Researcher: The target is a phage head morphogenesis domain-containing protein from Pseudomonas, possibly a single domain of it: MRIRKLQNDIADSERLGMQVKFMHLSALTPTSREQHIERHGELFTGQQMLDWWAEGDNRVRCRCACTPVLLDRQGKPMTPDLIANAKQALKAFKLS

The starting antibody Fv, numbered sequentially along each chain, is: VH: QVQLVESGPEMRKPGESLKISCKTSGYKFTVYFLAWVRQLPGKGLQWMGIIDSDDSETRYHPSVQGHVTMSTDSSLTTAYLQWSSLKASDTGIYYCARYDLSLRGSKTFSSWGQGTLVTVSS VL: DIQLTQSPDSLAVSLGERATINCKSSQSLLNSKYGKDSLAWYQHKSGQPPKLLFFWASNRLSGVSDRFSGSGSGTDFTLTIDNLQAEDVALYYCQHSINQNHNFGQGTKLEIK

This is the structural model for those sequences.
């Protein structure tokens, strides 16, 4: 996980007045931790992401990523396919 | 901590309906599969099927296909096993179990309910 | 469908000795994606839920005594219990996970001689 990139993305979204959340992406490997897998495809505020990475050993050897997801005025994702694709990857991981 | 708490013992007559439950806690319910496993008198463990808690997709063992229904309620984080018409041969102990995701993709069950005794007799 | 046959159906072993339980499948249990055998071992004591002992044939679950070992590949698998203790008295099951099926073997009853 690249914490500095996340911090920059948060700062940019605030400066530009953009509604954004961040989707957690687990590597979905046999060595991935269950709590990290449970976050796959879920949306969090930038502060929620930073707070979670600061807790315990969540960032230790984490191959997780996050990606910004723009929201419309109703707070709905403008890119729903990104979320659907993440959910499909999780289903494929469970079946493999 | 992961917990699966099953509903209490049941006594029924043949032909009656029954729905037993498996209340879960300590994990994100919709991420995992849940399994039902039974032990009939004098028999070993028998896998009955699995259900995906996210989309309710199910797979039944042929021996119970059409005889039982598995379902979930995500708002209650609960899985169900249901018969529309019980037989005396359904007497046994019924376990729910959660599918593992962290054991290197092994498709195993390390978290189990305590079991529900179902007795079906005239 | 894949059938698992355990042998023996029951055995009695003296305290401190070695118990050996075999599991044979009707087809290969190799998971092609992971290159590992989709076989698990469970211990089932009366009045308790089943307890997972091994996954991927030989990987011991955390908290399982190192007196237990799992081995084998393909269609032939073995659970070995060294230095048998009274608490090891139980039914033992192998289980596969091929093609989204999770069938158990018929079980092996282990007793103290």
């Amino acid at each position: 996980m690249r914490i500095r990139k996340l911090q920059n993305d948060i700062a940019d979204s605030e400066r530009l007045g953009m509604q954004v959340k961040f989707m957690h992406l687990s590597a979905l490997t046999p060595t991935s931790r269950e709590q990290h897998i449970e976050r796959h495809g879920e949306l969090f505020t930038g502060q929620q992401m930073l707070d979670w990475w600061a807790e315990g050993d969540n960032r230790v050897r984490c191959r997780c990523a996050c990606t910004p997801v723009l929201l419309d005025r109703q707070g709905k994702p403008m890119t729903p396919d990104l979320i659907a694709n993440a959910k499909q990857a999780l289903k494929a991981f469970k079946l493999s | 901590q992961v917990q699966l708490v099953e509903s209490g013992p049941e006594m029924r007559k043949p032909g009656e309906s029954l729905k037993i439950s498996c209340k879960t806690s300590g994990y994100k319910f919709t991420v995992y599969f849940l399994a039902w496993v039974r032990q009939l008198p004098g028999k070993g463990l028998q896998w009955m099927g699995i259900i995906d808690s996210d989309d309710s997709e199910t797979r039944y063992h042929p021996s119970v296909q059409g005889h039982v229904t598995m379902s979930t309620d995500s708002s209650l984080t609960t899985a169900y096993l249901q018969w529309s018409s019980l037989k005396a041969s359904d007497t046994g102990i019924y376990y729910c179990a959660r599918y593992d995701l962290s054991l290197r993709g092994s498709k195993t069950f390390s978290s189990w309910g305590q079991g529900t005794l179902v007795t079906v007799s005239s | 469908d894949i059938q698992l046959t355990q042998s023996p159906d029951s055995l009695a072993v003296s305290l401190g000795e070695r118990a050996t339980i075999n599991c044979k499948s009707s087809q290969s249990l190799l998971n092609s994606k992971y290159g590992k055998d989709s076989l698990a071992w469970y211990q089932h004591k009366s009045g308790q839920p089943p307890k997972l002992l091994f996954f991927w044939a030989s990987n011991r679950l955390s908290g399982v005594s190192d007196r237990f070992s799992g081995s084998g590949s393909g269609t032939d698998f073995t659970l070995t219990i060294d230095n048998l203790q009274a608490e090891d008295v139980a039914l033992y099951y192998c289980q596969h996970s091929i093609n989204q099926n999770h069938n158990f073997g018929q079980g092996t009853k282990l007793e103290i001689k």

Modeller: All structures and outcomes here are predictions from a structural model, plausible but never checked by measurement.

Researcher: What does VH p.Leu101Glu + VL p.Gln100Gly do?

Modeller: Predicted binding is reduced, so the starting design remains the current lead. There, VH Leu101 rests against target Glu34, Ile37 and Lys94, with a backbone hydrogen bond to Glu34, while VL Gln100 lies against target Leu95. The variant cannot be placed reliably. A carboxylate may be unwelcome beside an acidic residue and a hydrophobic one, but the edits are not separated.

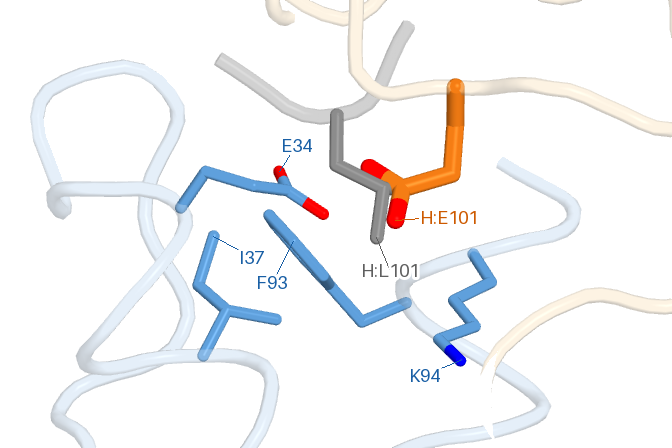
VH p.Leu101Glu with target Glu34, Ile37, Phe93 and Lys94; close-ups show the old side chain in gray, the new in orange and target residues in blue. Here and below, any dashes link polar atoms that lie close in one sampled model; the text counts only contacts that most of the models share.

Researcher: And VH p.Tyr27His + p.Phe33Tyr + p.Asp100Glu + p.Ser102Gly?

Modeller: It scores far below the current lead. Beforehand, VH Tyr27 grazes target Glu38, and VH Phe33 covers target Lys94 and Leu95. VH Asp100 sits near the similarly charged target Glu34, to which VH Ser102 hydrogen-bonds. Without a dependable structure for the variant, no single edit can be blamed.

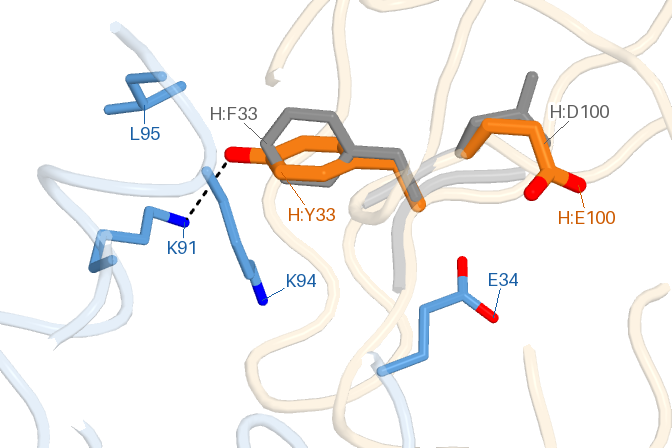
VH p.Phe33Tyr + p.Asp100Glu with target Glu34, Lys91, Lys94 and Leu95.

Researcher: How does VH p.Asp52Phe + p.Arg98Ser fare?

Modeller: The calculation strongly disfavors it. VH Asp52 forms salt bridges with target Lys91 and Lys94, as VH Arg98 does with target Glu34. The new arrangement is uncertain, but neutral side chains cannot replace those charge pairs, which probably explains the loss.

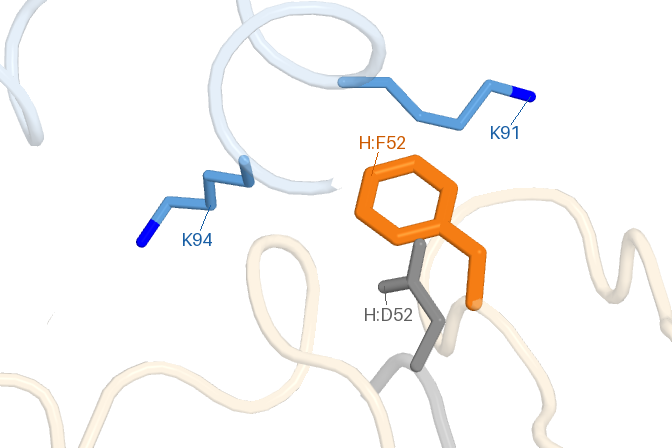
VH p.Asp52Phe with target Lys91 and Lys94.

Researcher: What about VH p.Tyr27Arg + p.Thr30Ile + p.Tyr32Asn + p.Lys107Asn?

Modeller: Predicted binding is greatly reduced, with no trustworthy placement. VH Tyr27 and Thr30 only skim the target in the current lead. VH Tyr32, however, lies across target Glu34 and Glu38 and hydrogen-bonds to the latter, while VH Lys107 lies along target Leu95 and Ser96, bonding to the Ser96 backbone. The shorter asparagines may not reach these partners.

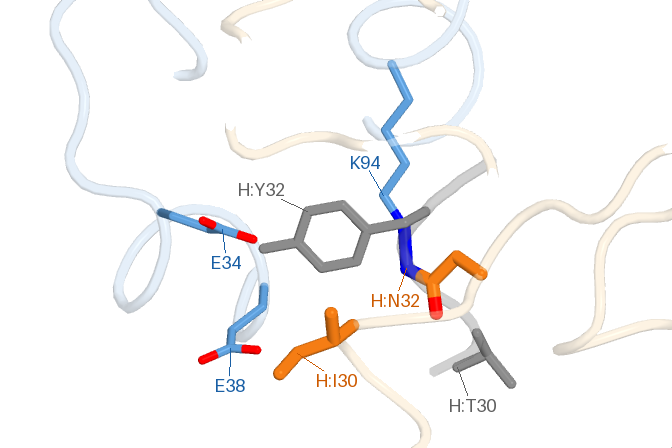
VH p.Tyr32Asn + p.Thr30Ile with target Glu34, Glu38 and Lys94.

Researcher: What happens with VH p.Gly105Arg?

Modeller: The modelled interface improves, and this becomes the current lead. Glycine at this CDR-H3 position hardly reaches target Pro30. Arginine settles against target Pro30, Phe93 and Lys94, hydrogen-bonding to the backbones of the last two. Its length and hydrogen-bond donors seem suited to filling this space and reaching backbone carbonyls. Other contacts shift: VH Lys28 gains a backbone bond to target Glu38, while VL Asn31 and Lys33 lose their bonds to target Ser96.

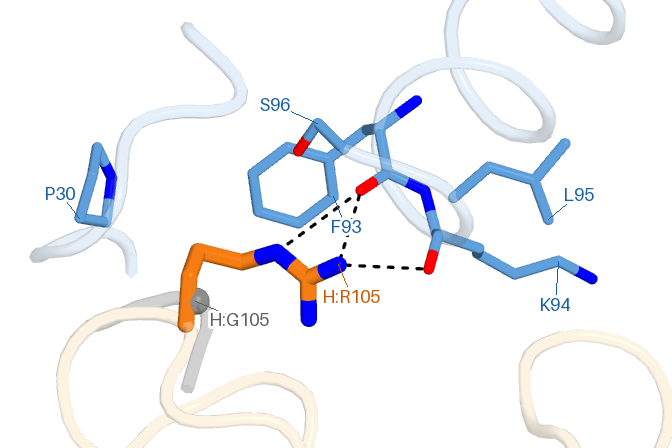
VH p.Gly105Arg with target Pro30, Phe93, Lys94, Leu95 and Ser96.

Researcher: And VH p.Tyr27Phe + p.Leu101Ser?

Modeller: This design scores far below the current lead, and its docking is unresolved. VH Tyr27 has only marginal contact with target Glu38, whereas VH Leu101 nestles against target Ile37 and Lys94. A small, polar serine probably cannot supply that hydrophobic surface, though the other edit may contribute.

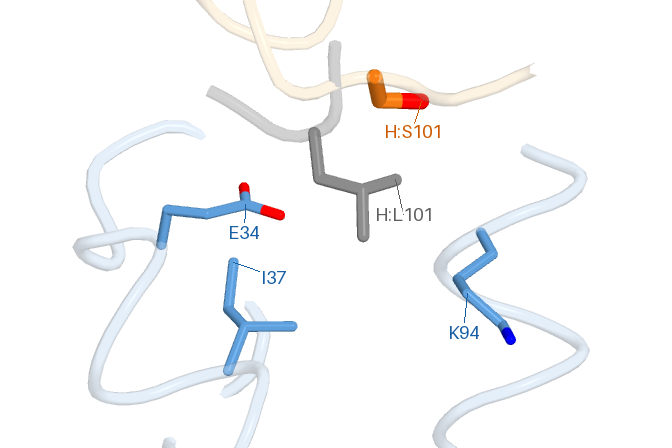
VH p.Leu101Ser with target Glu34, Ile37 and Lys94.

Researcher: What comes of VH p.Arg104Ser + VL p.Tyr34Glu?

Modeller: The modelled interface deteriorates. VH position 104 makes little contact either way. VL Tyr34 leans on target Pro30 and hydrogen-bonds to target Ser96, while its replacement merely brushes the proline. VH Arg105 also trades its bond to the target Lys94 backbone for one to target Ser96. Losing the ring against proline is a plausible cause.

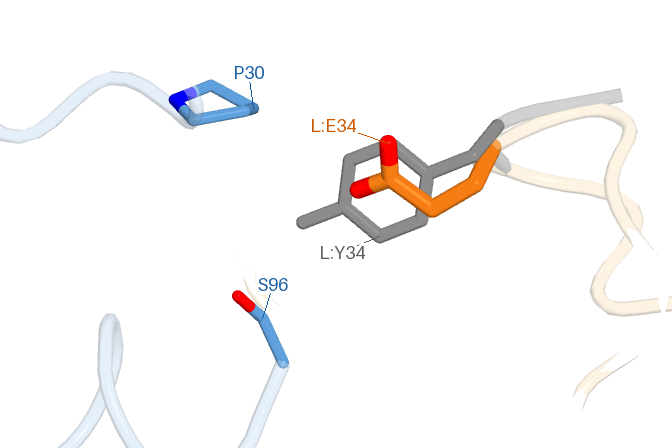
VL p.Tyr34Glu with target Pro30 and Ser96.

Researcher: How about VH p.Leu34Ile + p.Ser102Gly?

Modeller: Predicted binding is improved, and both edits enter the current lead. VH position 34 has no lasting target contact before or after. VH Gly102 keeps the backbone hydrogen bond to target Glu34 but gives up serine's side-chain bond and packing, and VH Lys107 loses a bond to the target Leu95 backbone. These contacts do not explain the gain.

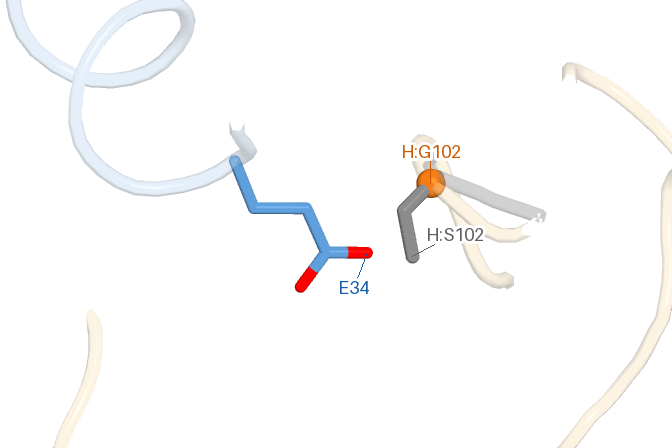
VH p.Ser102Gly with target Glu34.

Researcher: What does VH p.Tyr32Ser + p.Asp54Phe + p.Leu101Val + p.Gly102Glu give?

Modeller: It is heavily disfavored by the calculation, and its contacts cannot be assigned. VH Asp54 only grazes target Lys94 beforehand. The other edits remove the ring over target Glu34 and Glu38, shorten the side chain meeting target Ile37, and put an acid where the binder's backbone bonds to target Glu34. Any of these could hurt.

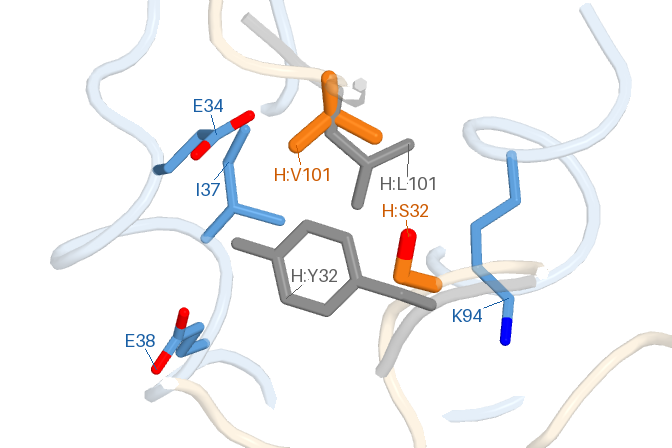
VH p.Leu101Val + p.Tyr32Ser, overlaid on the earlier design's pose, with target Glu34, Ile37, Glu38 and Lys94.

Researcher: And VH p.Asp100Asn + p.Arg105Gly?

Modeller: That scores below the current lead. VH Asn100 removes a negative charge near target Glu34 but scarcely contacts it. VH Gly105 surrenders arginine's packing and its bonds to the target Phe93 and Lys94 backbones. VL Asn31 and Lys33 regain their bonds to target Ser96, apparently too little to compensate.

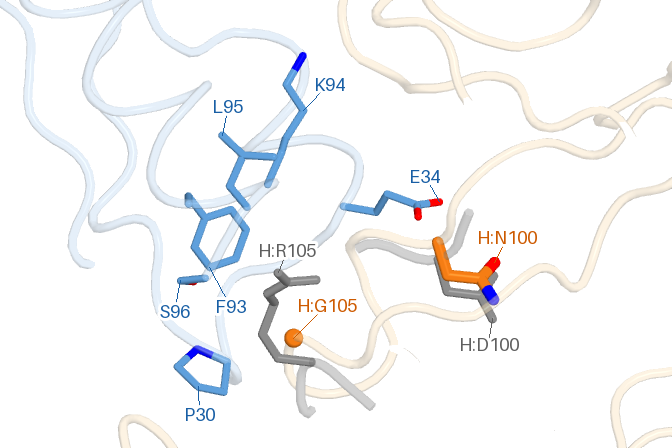
VH p.Arg105Gly + p.Asp100Asn with target Pro30, Glu34, Phe93, Lys94, Leu95 and Ser96.

Researcher: How does VH p.Val31Tyr + VL p.Gln100Ile fare?

Modeller: The modelled interface deteriorates sharply. VH Tyr31 keeps valine's contact with target Glu38 and its backbone bond to target Lys94, adding packing against that lysine. Despite some gains elsewhere, VH Lys28 loses its packing against target Glu38 and Glu42 and its backbone bond to Glu38. VL position 100 stays at the edge of target Leu95. The bulky ring may displace CDR-H1, though its effect is not isolated.

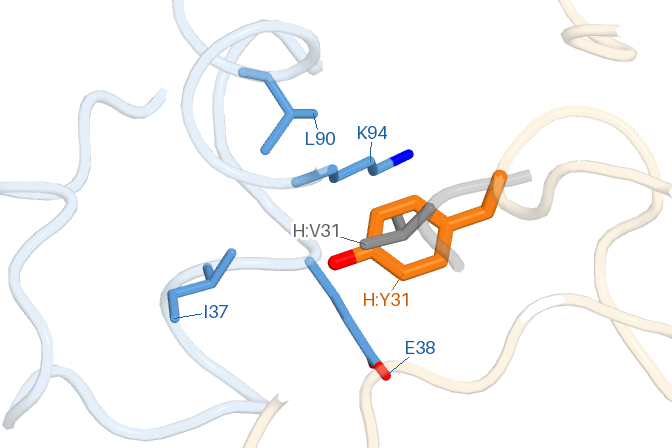
VH p.Val31Tyr with target Ile37, Glu38, Leu90 and Lys94.

Researcher: What about VL p.Gln100Met?

Modeller: Predicted binding is essentially unchanged, so the current lead stays. Both glutamine and methionine only brush target Leu95, suggesting that a more hydrophobic side chain has little to gain at this CDR-L3 position.

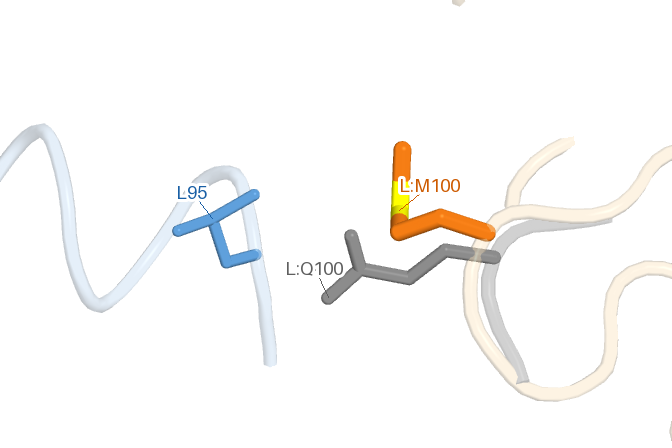
VL p.Gln100Met with target Leu95.

Researcher: And VH p.Tyr99Ile + p.Asp100Ser + p.Arg104Tyr + p.Ser110Thr?

Modeller: The calculation favors it, and all four edits join the current lead. VH Ser100 hydrogen-bonds to target Glu34, where aspartate presented a like charge. VH Tyr104 rests on target Pro30 and Thr31, where arginine made only glancing contact with the proline. VH Ile99 loses tyrosine's bond to the target Lys94 backbone, and VH position 110 still makes no steady contact. New hydrogen bonds link VH Thr30 to target Lys94, VH Lys107 to target Leu95 and VL Tyr34 to target Ser96. Relieved repulsion and aromatic packing probably help, but the credit belongs to the set.

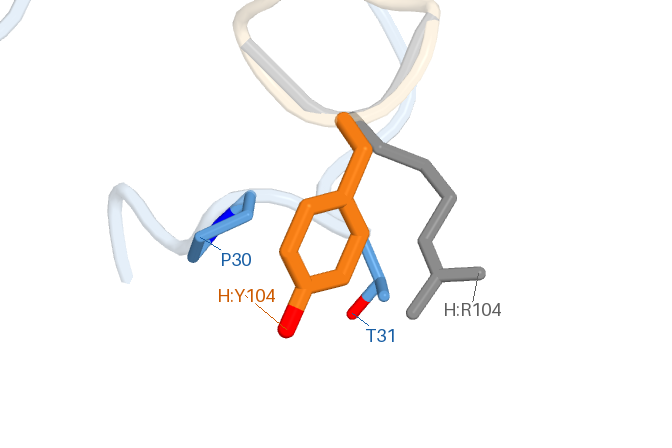
VH p.Arg104Tyr with target Pro30 and Thr31.

Researcher: What comes of VH p.Asp52Lys + p.Leu101Val + p.Gly102Gln + p.Lys107Arg?

Modeller: Predicted binding is much reduced, and no reliable complex emerges. VH Asp52 pairs with target Lys91 and Lys94, so lysine there would probably repel them. The design also alters VH Leu101 and Gly102, whose backbones bond to target Glu34, and VH Lys107, which bonds to the target Leu95 and Ser96 backbones, so the cause may be shared.

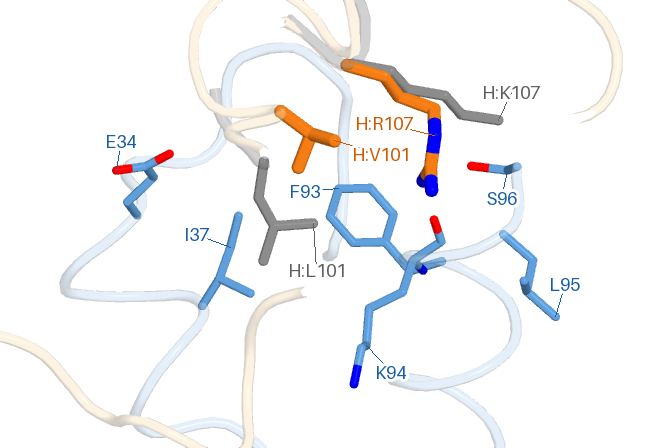
VH p.Leu101Val + p.Lys107Arg, overlaid on the earlier design's pose, with target Glu34, Ile37, Phe93, Lys94, Leu95 and Ser96.

Researcher: What happens with VH p.Tyr32His?

Modeller: It scores below the current lead. Histidine retains tyrosine's packing against target Glu34 and Glu38 and the hydrogen bond to Glu38, which also gains a salt bridge from VH Arg98. Yet the backbone bonds from VH Thr30 to target Lys94 and from VH Gly102 to target Glu34 disappear. The larger tyrosine may position the neighbouring loops better.

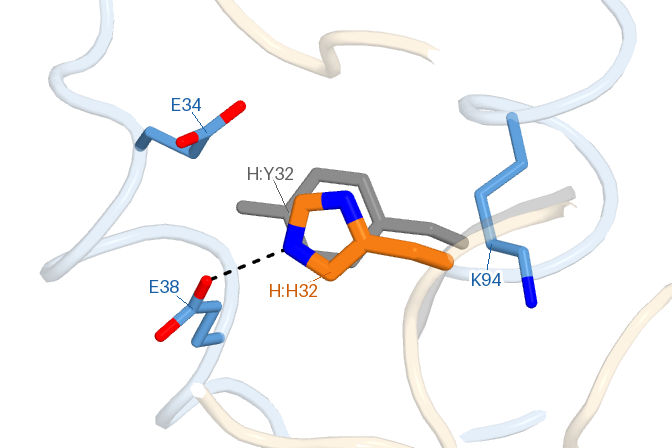
VH p.Tyr32His with target Glu34, Glu38 and Lys94.

Researcher: How about VH p.Arg105Trp?

Modeller: The modelled interface deteriorates greatly. Tryptophan still meets target Pro30 and Phe93 and bonds to the Phe93 backbone, but loses arginine's packing and hydrogen bond with target Lys94. VH Thr30 loses its bond to that lysine too. Bulk alone seems insufficient, as a rigid ring lacks arginine's flexible reach and multiple donors.

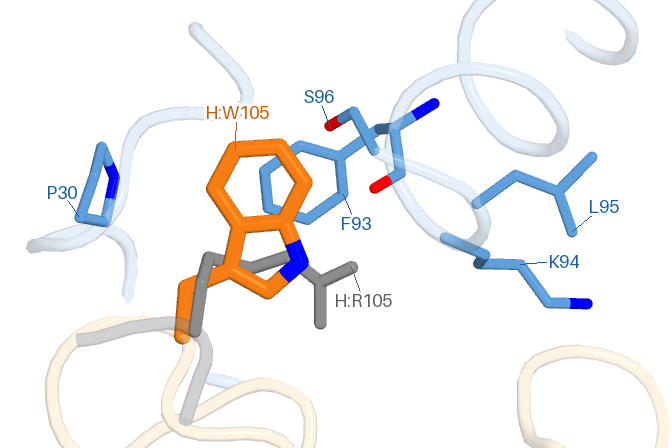
VH p.Arg105Trp with target Pro30, Phe93, Lys94, Leu95 and Ser96.

Researcher: And VH p.Lys28His + p.Arg105Leu?

Modeller: It is strongly disfavored by the calculation, and its placement is uncertain. VH Lys28 lies along target Glu38 and forms a salt bridge with target Glu42, which a mostly neutral histidine is unlikely to keep. Leucine's side chain cannot make the bonds from VH Arg105 to the target Phe93 and Lys94 backbones. Both losses may matter.

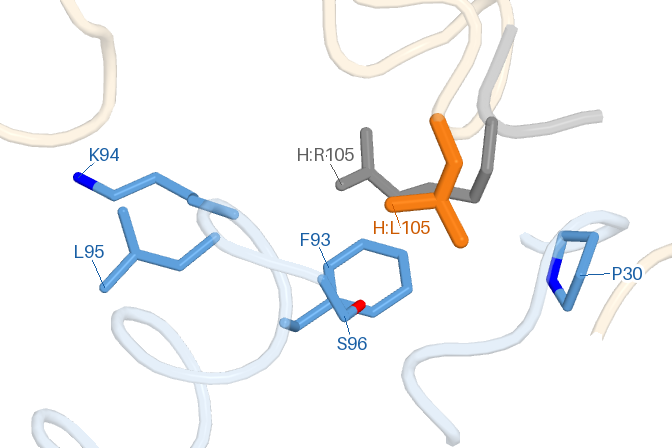
VH p.Arg105Leu with target Pro30, Phe93, Lys94, Leu95 and Ser96.

Researcher: Which design is best overall?

Modeller: The one carrying VH p.Leu34Ile + p.Tyr99Ile + p.Asp100Ser + p.Ser102Gly + p.Arg104Tyr + p.Gly105Arg + p.Ser110Thr, with VL unchanged. It scores far above the start, and its interface is predicted with confidence. Its sequence is: VH: QVQLVESGPEMRKPGESLKISCKTSGYKFTVYFIAWVRQLPGKGLQWMGIIDSDDSETRYHPSVQGHVTMSTDSSLTTAYLQWSSLKASDTGIYYCARISLGLYRSKTFTSWGQGTLVTVSS VL: DIQLTQSPDSLAVSLGERATINCKSSQSLLNSKYGKDSLAWYQHKSGQPPKLLFFWASNRLSGVSDRFSGSGSGTDFTLTIDNLQAEDVALYYCQHSINQNHNFGQGTKLEIK

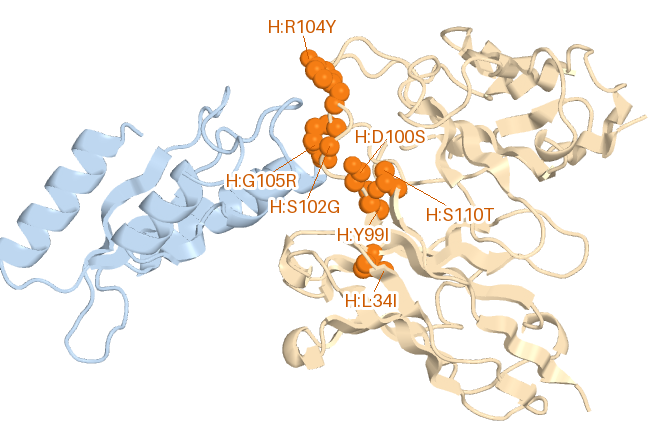
The whole final complex, with the target pale blue, the binder pale orange and side chains differing from the start as orange spheres.

Researcher: What does this target want from a binder?

Modeller: The predictions favor matched charges. Acidic VH Asp52, Asp55 and Glu57 meet target Lys91, with VH Asp52 also reaching target Lys94, while basic VH Arg98 and Lys28 pair with target Glu34 and Glu42, respectively. Single edits give the clearest support to VH Arg105, a long donor reaching the target Phe93 and Lys94 backbones, and VH Tyr32, a hydrogen-bonding ring across target Glu34 and Glu38.

Less directly, combined edits favor hydrophobic VH Leu101 against target Ile37, small neutral residues at VH 100 and 102 beside target Glu34, and aromatic rings at VH 104 and VL 34 around target Pro30. The best design also keeps VH Phe33 against target Lys94 and Leu95, and VH Lys107 bonded to the target's terminal backbone.

The predictions argue against breaking the salt bridges, replacing VH Arg105 or Tyr32, shrinking or charging VH Leu101, and probably adding bulk at VH 31.